# An antibody Fv against a mycobacterial STAS domain

The surface covered by this antibody spans several strands and the neighbouring helices of a STAS domain-containing protein from Mycobacteriaceae, and it mixes hydrophobic side chains with charged ones. All structures and binding outcomes here come from computational prediction, with no laboratory measurement behind them.

Target sequence: MTTEELNPEAVRIAVAGDLDASNHDQFADYVWRRTAECRRLVLDLRGLEFFSTAGINAIAAIDGWCAEAGIEWTLLANPMVTRVLQICDEHPGTAAASV

Starting Fv: VH: EVQLVESGPGLVKPSETLSLTCTVSRFSNSRYLYTWIRQPPGKGLEWIGGIYNDGRTYYSSWAKSRVTISVDTSKNQFSLKLSSVTAADTAVYYCARGFPLTILPSAGLGLWGQGTLVTVSS VL: DIQMTQSPSSLSASVGDRVTITCQSIKSSEYFSVGWYQQKPGKAPKLLIYEASNLESGVPSRFSGSGSGTDFTLTISSLQPEDFATYYCAGSDINSNVLTFGQGTKVEIK

Folding the sequences together gives this model.
Amino acid sequence: MTTEELNPEAVRIAVAGDLDASNHDQFADYVWRRTAECRRLVLDLRGLEFFSTAGINAIAAIDGWCAEAGIEWTLLANPMVTRVLQICDEHPGTAAASV
Amino acid sequence: EVQLVESGPGLVKPSETLSLTCTVSRFSNSRYLYTWIRQPPGKGLEWIGGIYNDGRTYYSSWAKSRVTISVDTSKNQFSLKLSSVTAADTAVYYCARGFPLTILPSAGLGLWGQGTLVTVSS
Amino acid sequence: DIQMTQSPSSLSASVGDRVTITCQSIKSSEYFSVGWYQQKPGKAPKLLIYEASNLESGVPSRFSGSGSGTDFTLTISSLQPEDFATYYCAGSDINSNVLTFGQGTKVEIK
Repeated sequence: MTTEELNPEAVRIAVAGDLDASNHDQFADYVWRRTAECRRLVLDLRGLEFFSTAGINAIAAIDGWCAEAGIEWTLLANPMVTRVLQICDEHPGTAAASV
Repeated sequence: EVQLVESGPGLVKPSETLSLTCTVSRFSNSRYLYTWIRQPPGKGLEWIGGIYNDGRTYYSSWAKSRVTISVDTSKNQFSLKLSSVTAADTAVYYCARGFPLTILPSAGLGLWGQGTLVTVSS
Repeated sequence: DIQMTQSPSSLSASVGDRVTITCQSIKSSEYFSVGWYQQKPGKAPKLLIYEASNLESGVPSRFSGSGSGTDFTLTISSLQPEDFATYYCAGSDINSNVLTFGQGTKVEIK
């Protein structure tokens, strides 16, 4: 995971490799610590090679924090991440069964 | 599958307010940007603005003074109002939606309505 | 708002030809990127490419996107009869919550 300050109010966090049950809490904590004083976040997941339902839960937590803190954020995703998010959104019964 | 359908009057008189509704078959709990795009006959696409399901709005620079976009999640609808219309506002109006959790620039607009023609004429 | 310039404004090509369409932003940003859209007469636009190079689900693999910064390209590696359409790029970045379409490129099949 890497952090880049885009300007005084914005950070980019880039993630490569895997995002799964083994590291999703570390990932979420990393993001929270890096966004404490920003107003915009770019979460760059284009480097991910694997993205699980545990990763979806981490993204949902980030969305909740940003909403509460008034942080605008956007996701940069690759096709795999995009498809996983769309499938879970289009088929909530499948996602609910796995939780 | 989620579908978007534009509805509203096809004819609007000059100086009046153009009012359109986009009905979404199912609003998601995920954050999406819902947008309006127009296309004058024989011309290119022009982005008007968008709204998140939490009510935050964004507008193109020309739209800020004349356009209001709103959302009613209890009715699965978002709306466009364009004030003080002229013949230049005659166009096909589309509603569209991006990908979950992304803002327009990098995600693209993957889901579109069929469009509705609005003619501004006396 | 970001200005987007497509070129060419129109072109004619034969089935099997390689077609290249370019899109240029006047304003540059580290996180500026584009989507590419196909529109057939009387139909709504269809997303082909998102984030410059990612192929949308269900889009044929002959379509590809490339580029970064201010210059972006859509390529059709082997033009098919069903590819007759007008193509649009649309761009934005993280500092602008505004999407801007290019003026379009009409592709005609000889």

Numbering runs sequentially along each chain. Antibody residues and swaps carry VH or VL, and unmarked residues are the target's. Each mutant is built on and compared with the reference, the best design so far.

## Around D89 and W73

VH Y32 lies against D89 and hydrogen-bonds to it, while VH Y58 hydrogen-bonds to E72. What happens with VH Y32N/Y58N? Predicted affinity is about the same. Neither asparagine keeps a steady hold on the target, but VH N29 gains a backbone hydrogen bond to D89, which may compensate.

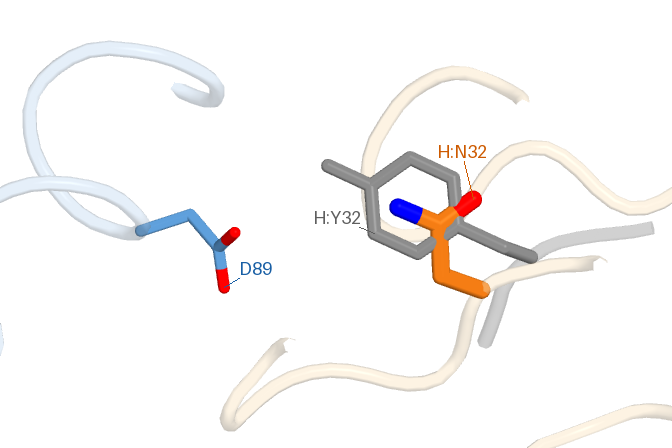
VH Y32N beside D89, with the old side chain gray, the new one orange and target residues blue. Throughout, dashed lines are the polar contacts of just the one model drawn; the discussion ignores those that don't recur across predictions.

VH L101, in CDR-H3, rests on D63 and W73. What does VH Y32K/L101F do, changing both this leucine and the tyrosine at D89? The mutant ranks about level with the reference. The lysine forms a salt bridge with D89, and the phenylalanine extends to I59 and L85. Either these contacts add little, or one swap offsets the other.

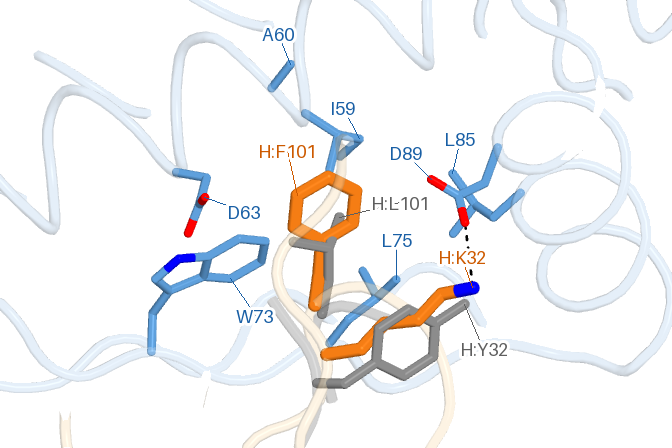
VH Y32K/L101F with I59, D63, W73, L85 and D89.

VL N95 only grazes N7 and R40. What if that same leucine swap is paired differently, as VH L101F with VL N95D? Predicted binding is stronger, and this mutant becomes the reference. The ring contacts I59, D63, W73, L75 and L85, its backbone hydrogen-bonds to that of L75, and the aspartate forms a salt bridge with R40. A better-filled hydrophobic patch and a matched charge are both plausible reasons, and this pair cannot separate them.

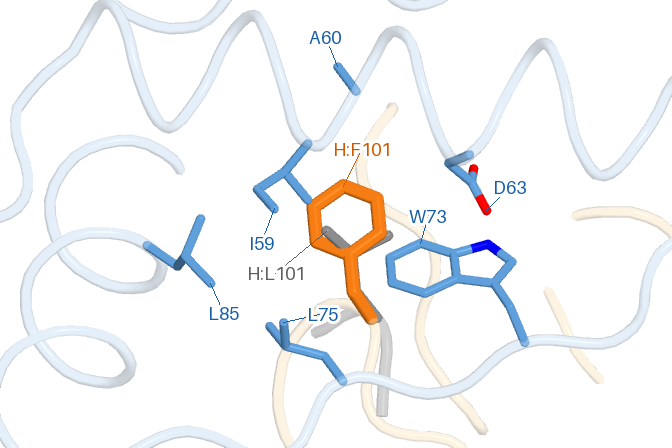
VH L101F among I59, D63, W73, L75 and L85.

VH I103 leans on E72 and T74, with a backbone hydrogen bond to T74. How does VH Y32L/I103D fare, replacing it along with the tyrosine bonded to D89? Predicted affinity hardly moves. Both new side chains make only glancing contact, and VH F101 loses L75. A new salt bridge from VH R97 to D89 may make up the difference.

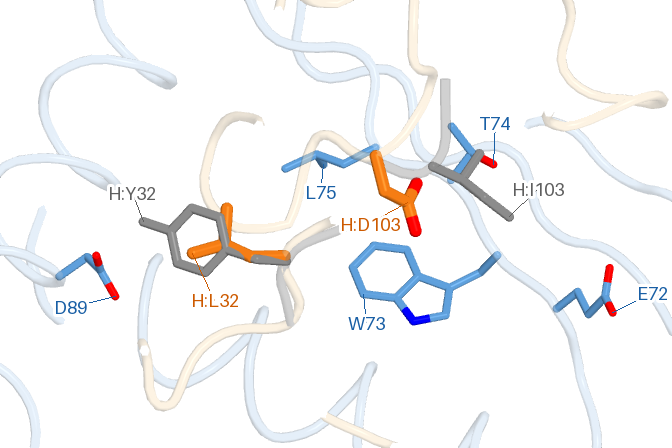
VH Y32L/I103D with E72, W73, T74, L75 and D89.

## The T82–Q86 helix and the charged edges

VH S30 hydrogen-bonds to D89, and VH F99 sits against T82 and Q86. What comes of VH S30Q/F99S? The modelled interface neither improves nor deteriorates. The glutamine reaches L85, touching it and bonding to its backbone, while the serine has no lasting contact. A gain may be balancing a loss, or neither may matter much.

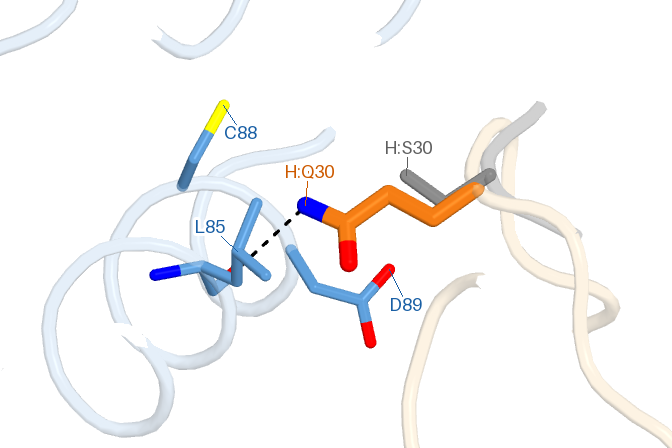
VH S30Q near L85, C88 and D89.

What about VH F99H alone, putting a smaller, more polar ring against T82 and Q86? Predicted binding is essentially unchanged. Histidine keeps only the contact with T82, which suggests that the phenylalanine contributes little through Q86.

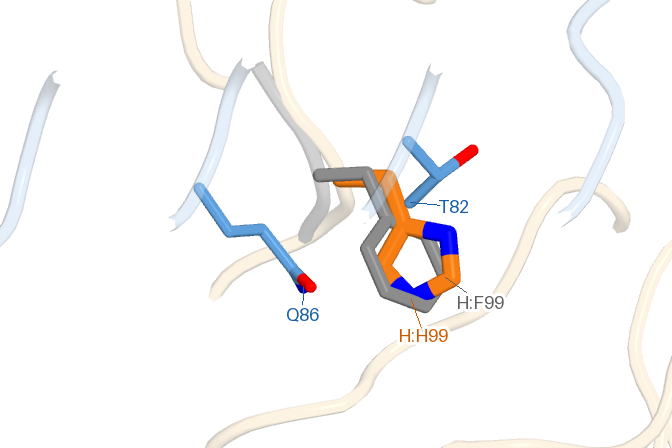
VH F99H beside T82 and Q86.

VH N29 touches A97, and VL D95 pairs with R40. Where does VH N29G with VL D95N land? It ranks about the same. The glycine has no steady contact, and the restored asparagine merely brushes R40. The salt bridge thus looks dispensable, hinting that VH F101 matters more in the earlier gain, though the glycine clouds the comparison.

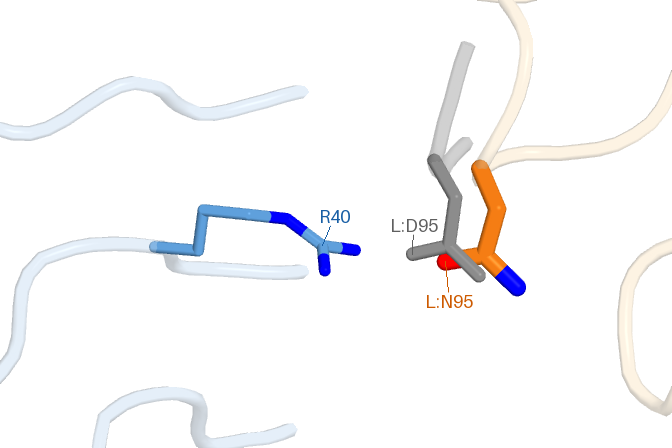
VL D95N beside R40.

VH R31 forms a salt bridge with D63 and hydrogen-bonds to the W73 backbone, while VL Y50 rests on P79. What follows from VH R31Q with VL Y50N? This mutant is predicted to bind more weakly. The glutamine scarcely reaches D63, the asparagine loses P79, and the antibody shifts on the target, parting VH F101 from L75. Earlier mutants lose the P79 contact without penalty, so the missing arginine is the likelier cause, although it is not tested alone.

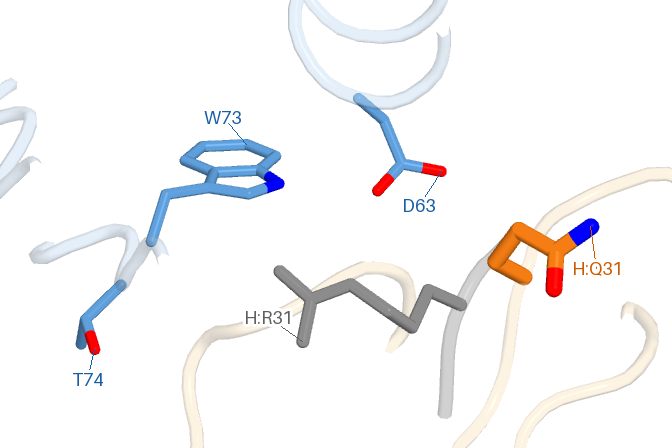
VH R31Q near D63, W73 and T74.

## Between the W73 strand and the helices

VH I103 contacts E72 and T74. What does moving its side-chain branch, with VH I103L, do? Predicted affinity stays about where it is. Leucine gives up E72 but keeps both the packing and the backbone hydrogen bond at T74, so the exact shape seems unimportant.

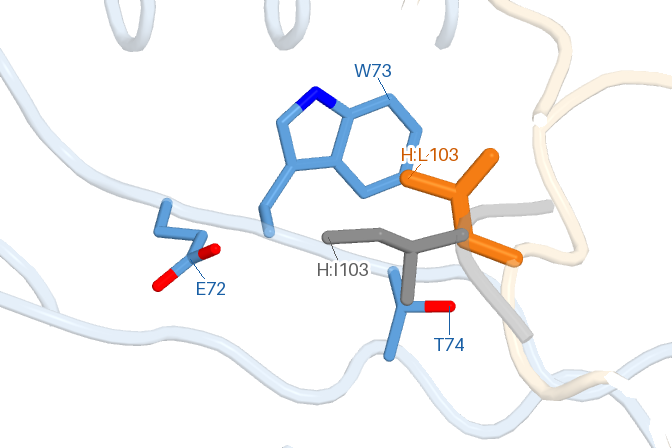
VH I103L along E72, W73 and T74.

VH F101 spans I59, D63, W73, L75 and L85, and VH N29 touches A97. How does VH N29G/F101W compare? It ranks alongside the reference. The glycine again has no steady partner. Tryptophan picks up A60 but loses W73 and L75, including the backbone bond, so the larger ring appears to trade one set of contacts for another.

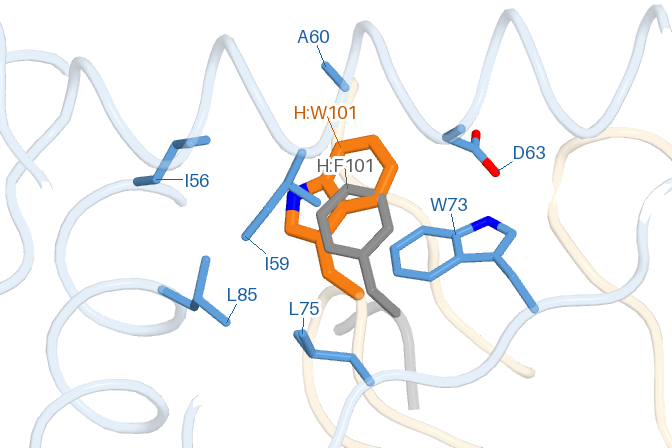
VH F101W among I59, A60, D63, W73, L75 and L85.

VH S30 offers D89 a hydrogen bond. What happens when VH S30F replaces that hydroxyl with a ring? Predicted affinity is higher, and the mutant becomes the reference. The phenylalanine settles against I56, L85 and D89, and VH R26 gains a salt bridge with D89. This swap stands alone, so it earns the credit. It probably covers hydrophobic surface that serine is too short to reach and glutamine too polar to suit.

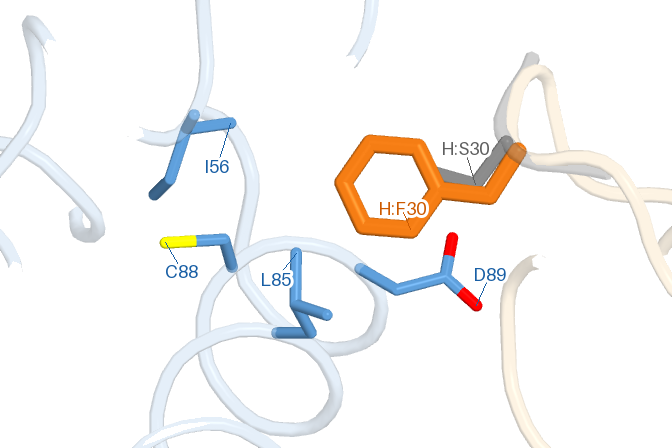
VH S30F with I56, L85, C88 and D89.

VH F30 now touches I56, L85 and D89, and VH F101 lies between I59, D63, W73, L75 and L85. What does VH F30N/F101D do? Predicted binding is far weaker. No reliable bound arrangement emerges, so new contacts cannot be described. Stripping both rings probably leaves the hydrophobic patch uncovered, and the aspartate may also repel D63.

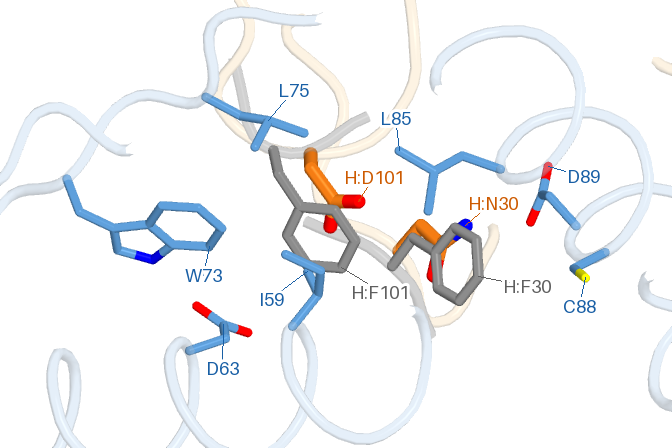
VH F30N/F101D with I59, D63, W73, L75, L85 and D89.

## CDR-H2 and CDR-H3

Neither VH Y52 nor VH G110 has steady contact with the target. What is the effect of VH Y52L/G110P? The modelled interface improves, making this mutant the reference. The new residues have no steady contact either, and the only addition is a hydrogen bond from VL N97 to E72, which also appears in an earlier mutant that ranks no better. The contacts do not explain the result. Proline might stiffen CDR-H3, but neither swap is isolated.

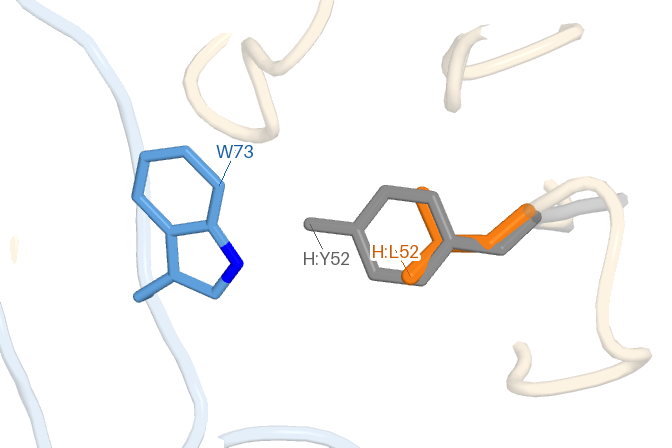
VH Y52L with W73.

In this reference, VH F99 touches just T82. How does VH F99Q fare? Predicted binding is much the same. Glutamine hydrogen-bonds to Q86 instead. With serine and histidine also tolerated, this position seems to have little preference.

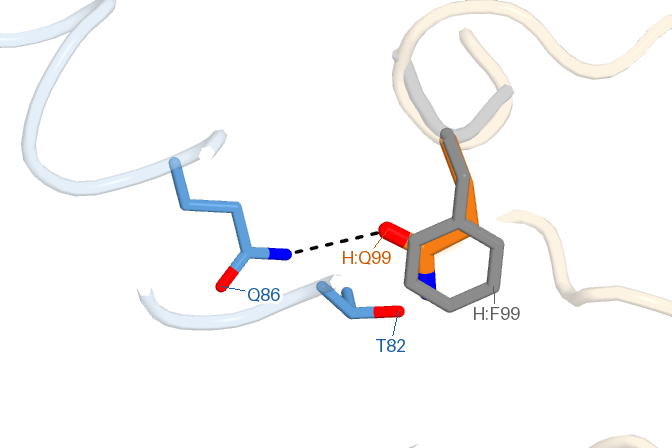
VH F99Q beside T82 and Q86.

VH T102 skims T74 and L75, next to VH I103 on E72 and T74. What results from VH T102P/I103L? The mutant ranks worse. The proline only brushes L75, the leucine moves to W73, and the backbone bonds from VH positions 101 and 103 to L75 and T74 disappear. Because the leucine alone is neutral on an earlier reference, suspicion falls on proline, which may bend the loop away from the strand. Those bonds are lost harmlessly in other mutants, however, so their loss is unlikely to be the whole explanation.

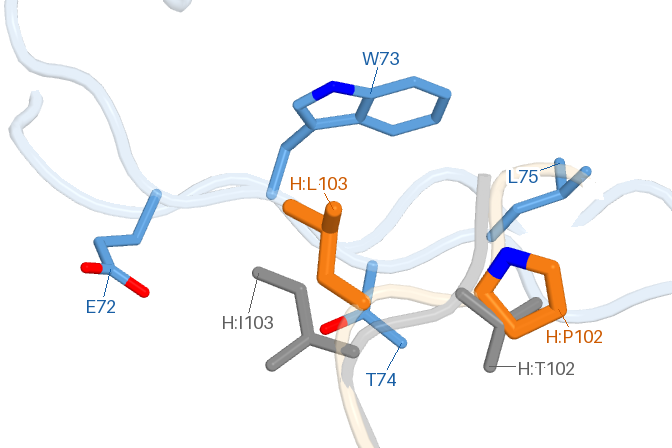
VH T102P/I103L along E72, W73, T74 and L75.

## What the target wants

The best design carries VH S30F/Y52L/L101F/G110P and VL N95D. It ranks far better than the start, with moderate confidence in its predicted interface.

Its sequence: VH: EVQLVESGPGLVKPSETLSLTCTVSRFSNFRYLYTWIRQPPGKGLEWIGGILNDGRTYYSSWAKSRVTISVDTSKNQFSLKLSSVTAADTAVYYCARGFPFTILPSAGLPLWGQGTLVTVSS VL: DIQMTQSPSSLSASVGDRVTITCQSIKSSEYFSVGWYQQKPGKAPKLLIYEASNLESGVPSRFSGSGSGTDFTLTISSLQPEDFATYYCAGSDIDSNVLTFGQGTKVEIK

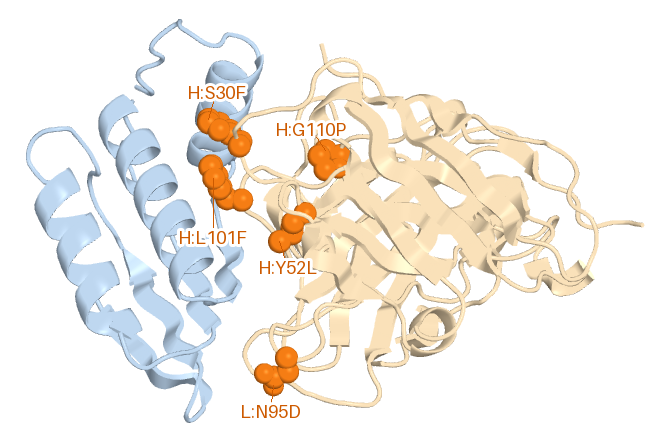
The whole final complex, with the target pale blue, the antibody pale orange and side chains that differ from the start as orange spheres.

The predictions favor hydrophobic side chains over the patch formed by I56, I59, W73, L75 and L85. That means phenylalanine at VH 30 and a large nonpolar residue at VH 101, where tryptophan shows no advantage over phenylalanine. They also appear to favor arginine at VH 31, facing D63, and VH L52 with P110 as a pair, for unclear reasons.

VH 32, 58, 99 and 103 tolerate the swaps tried in the mutants that rank level, and the salt bridge from VL D95 to R40 looks optional. The modelled outcomes argue against making VH 30 and 101 both small and polar, against giving up VH R31 together with VL Y50, and probably against proline at VH 102, where CDR-H3 runs along the target's strand.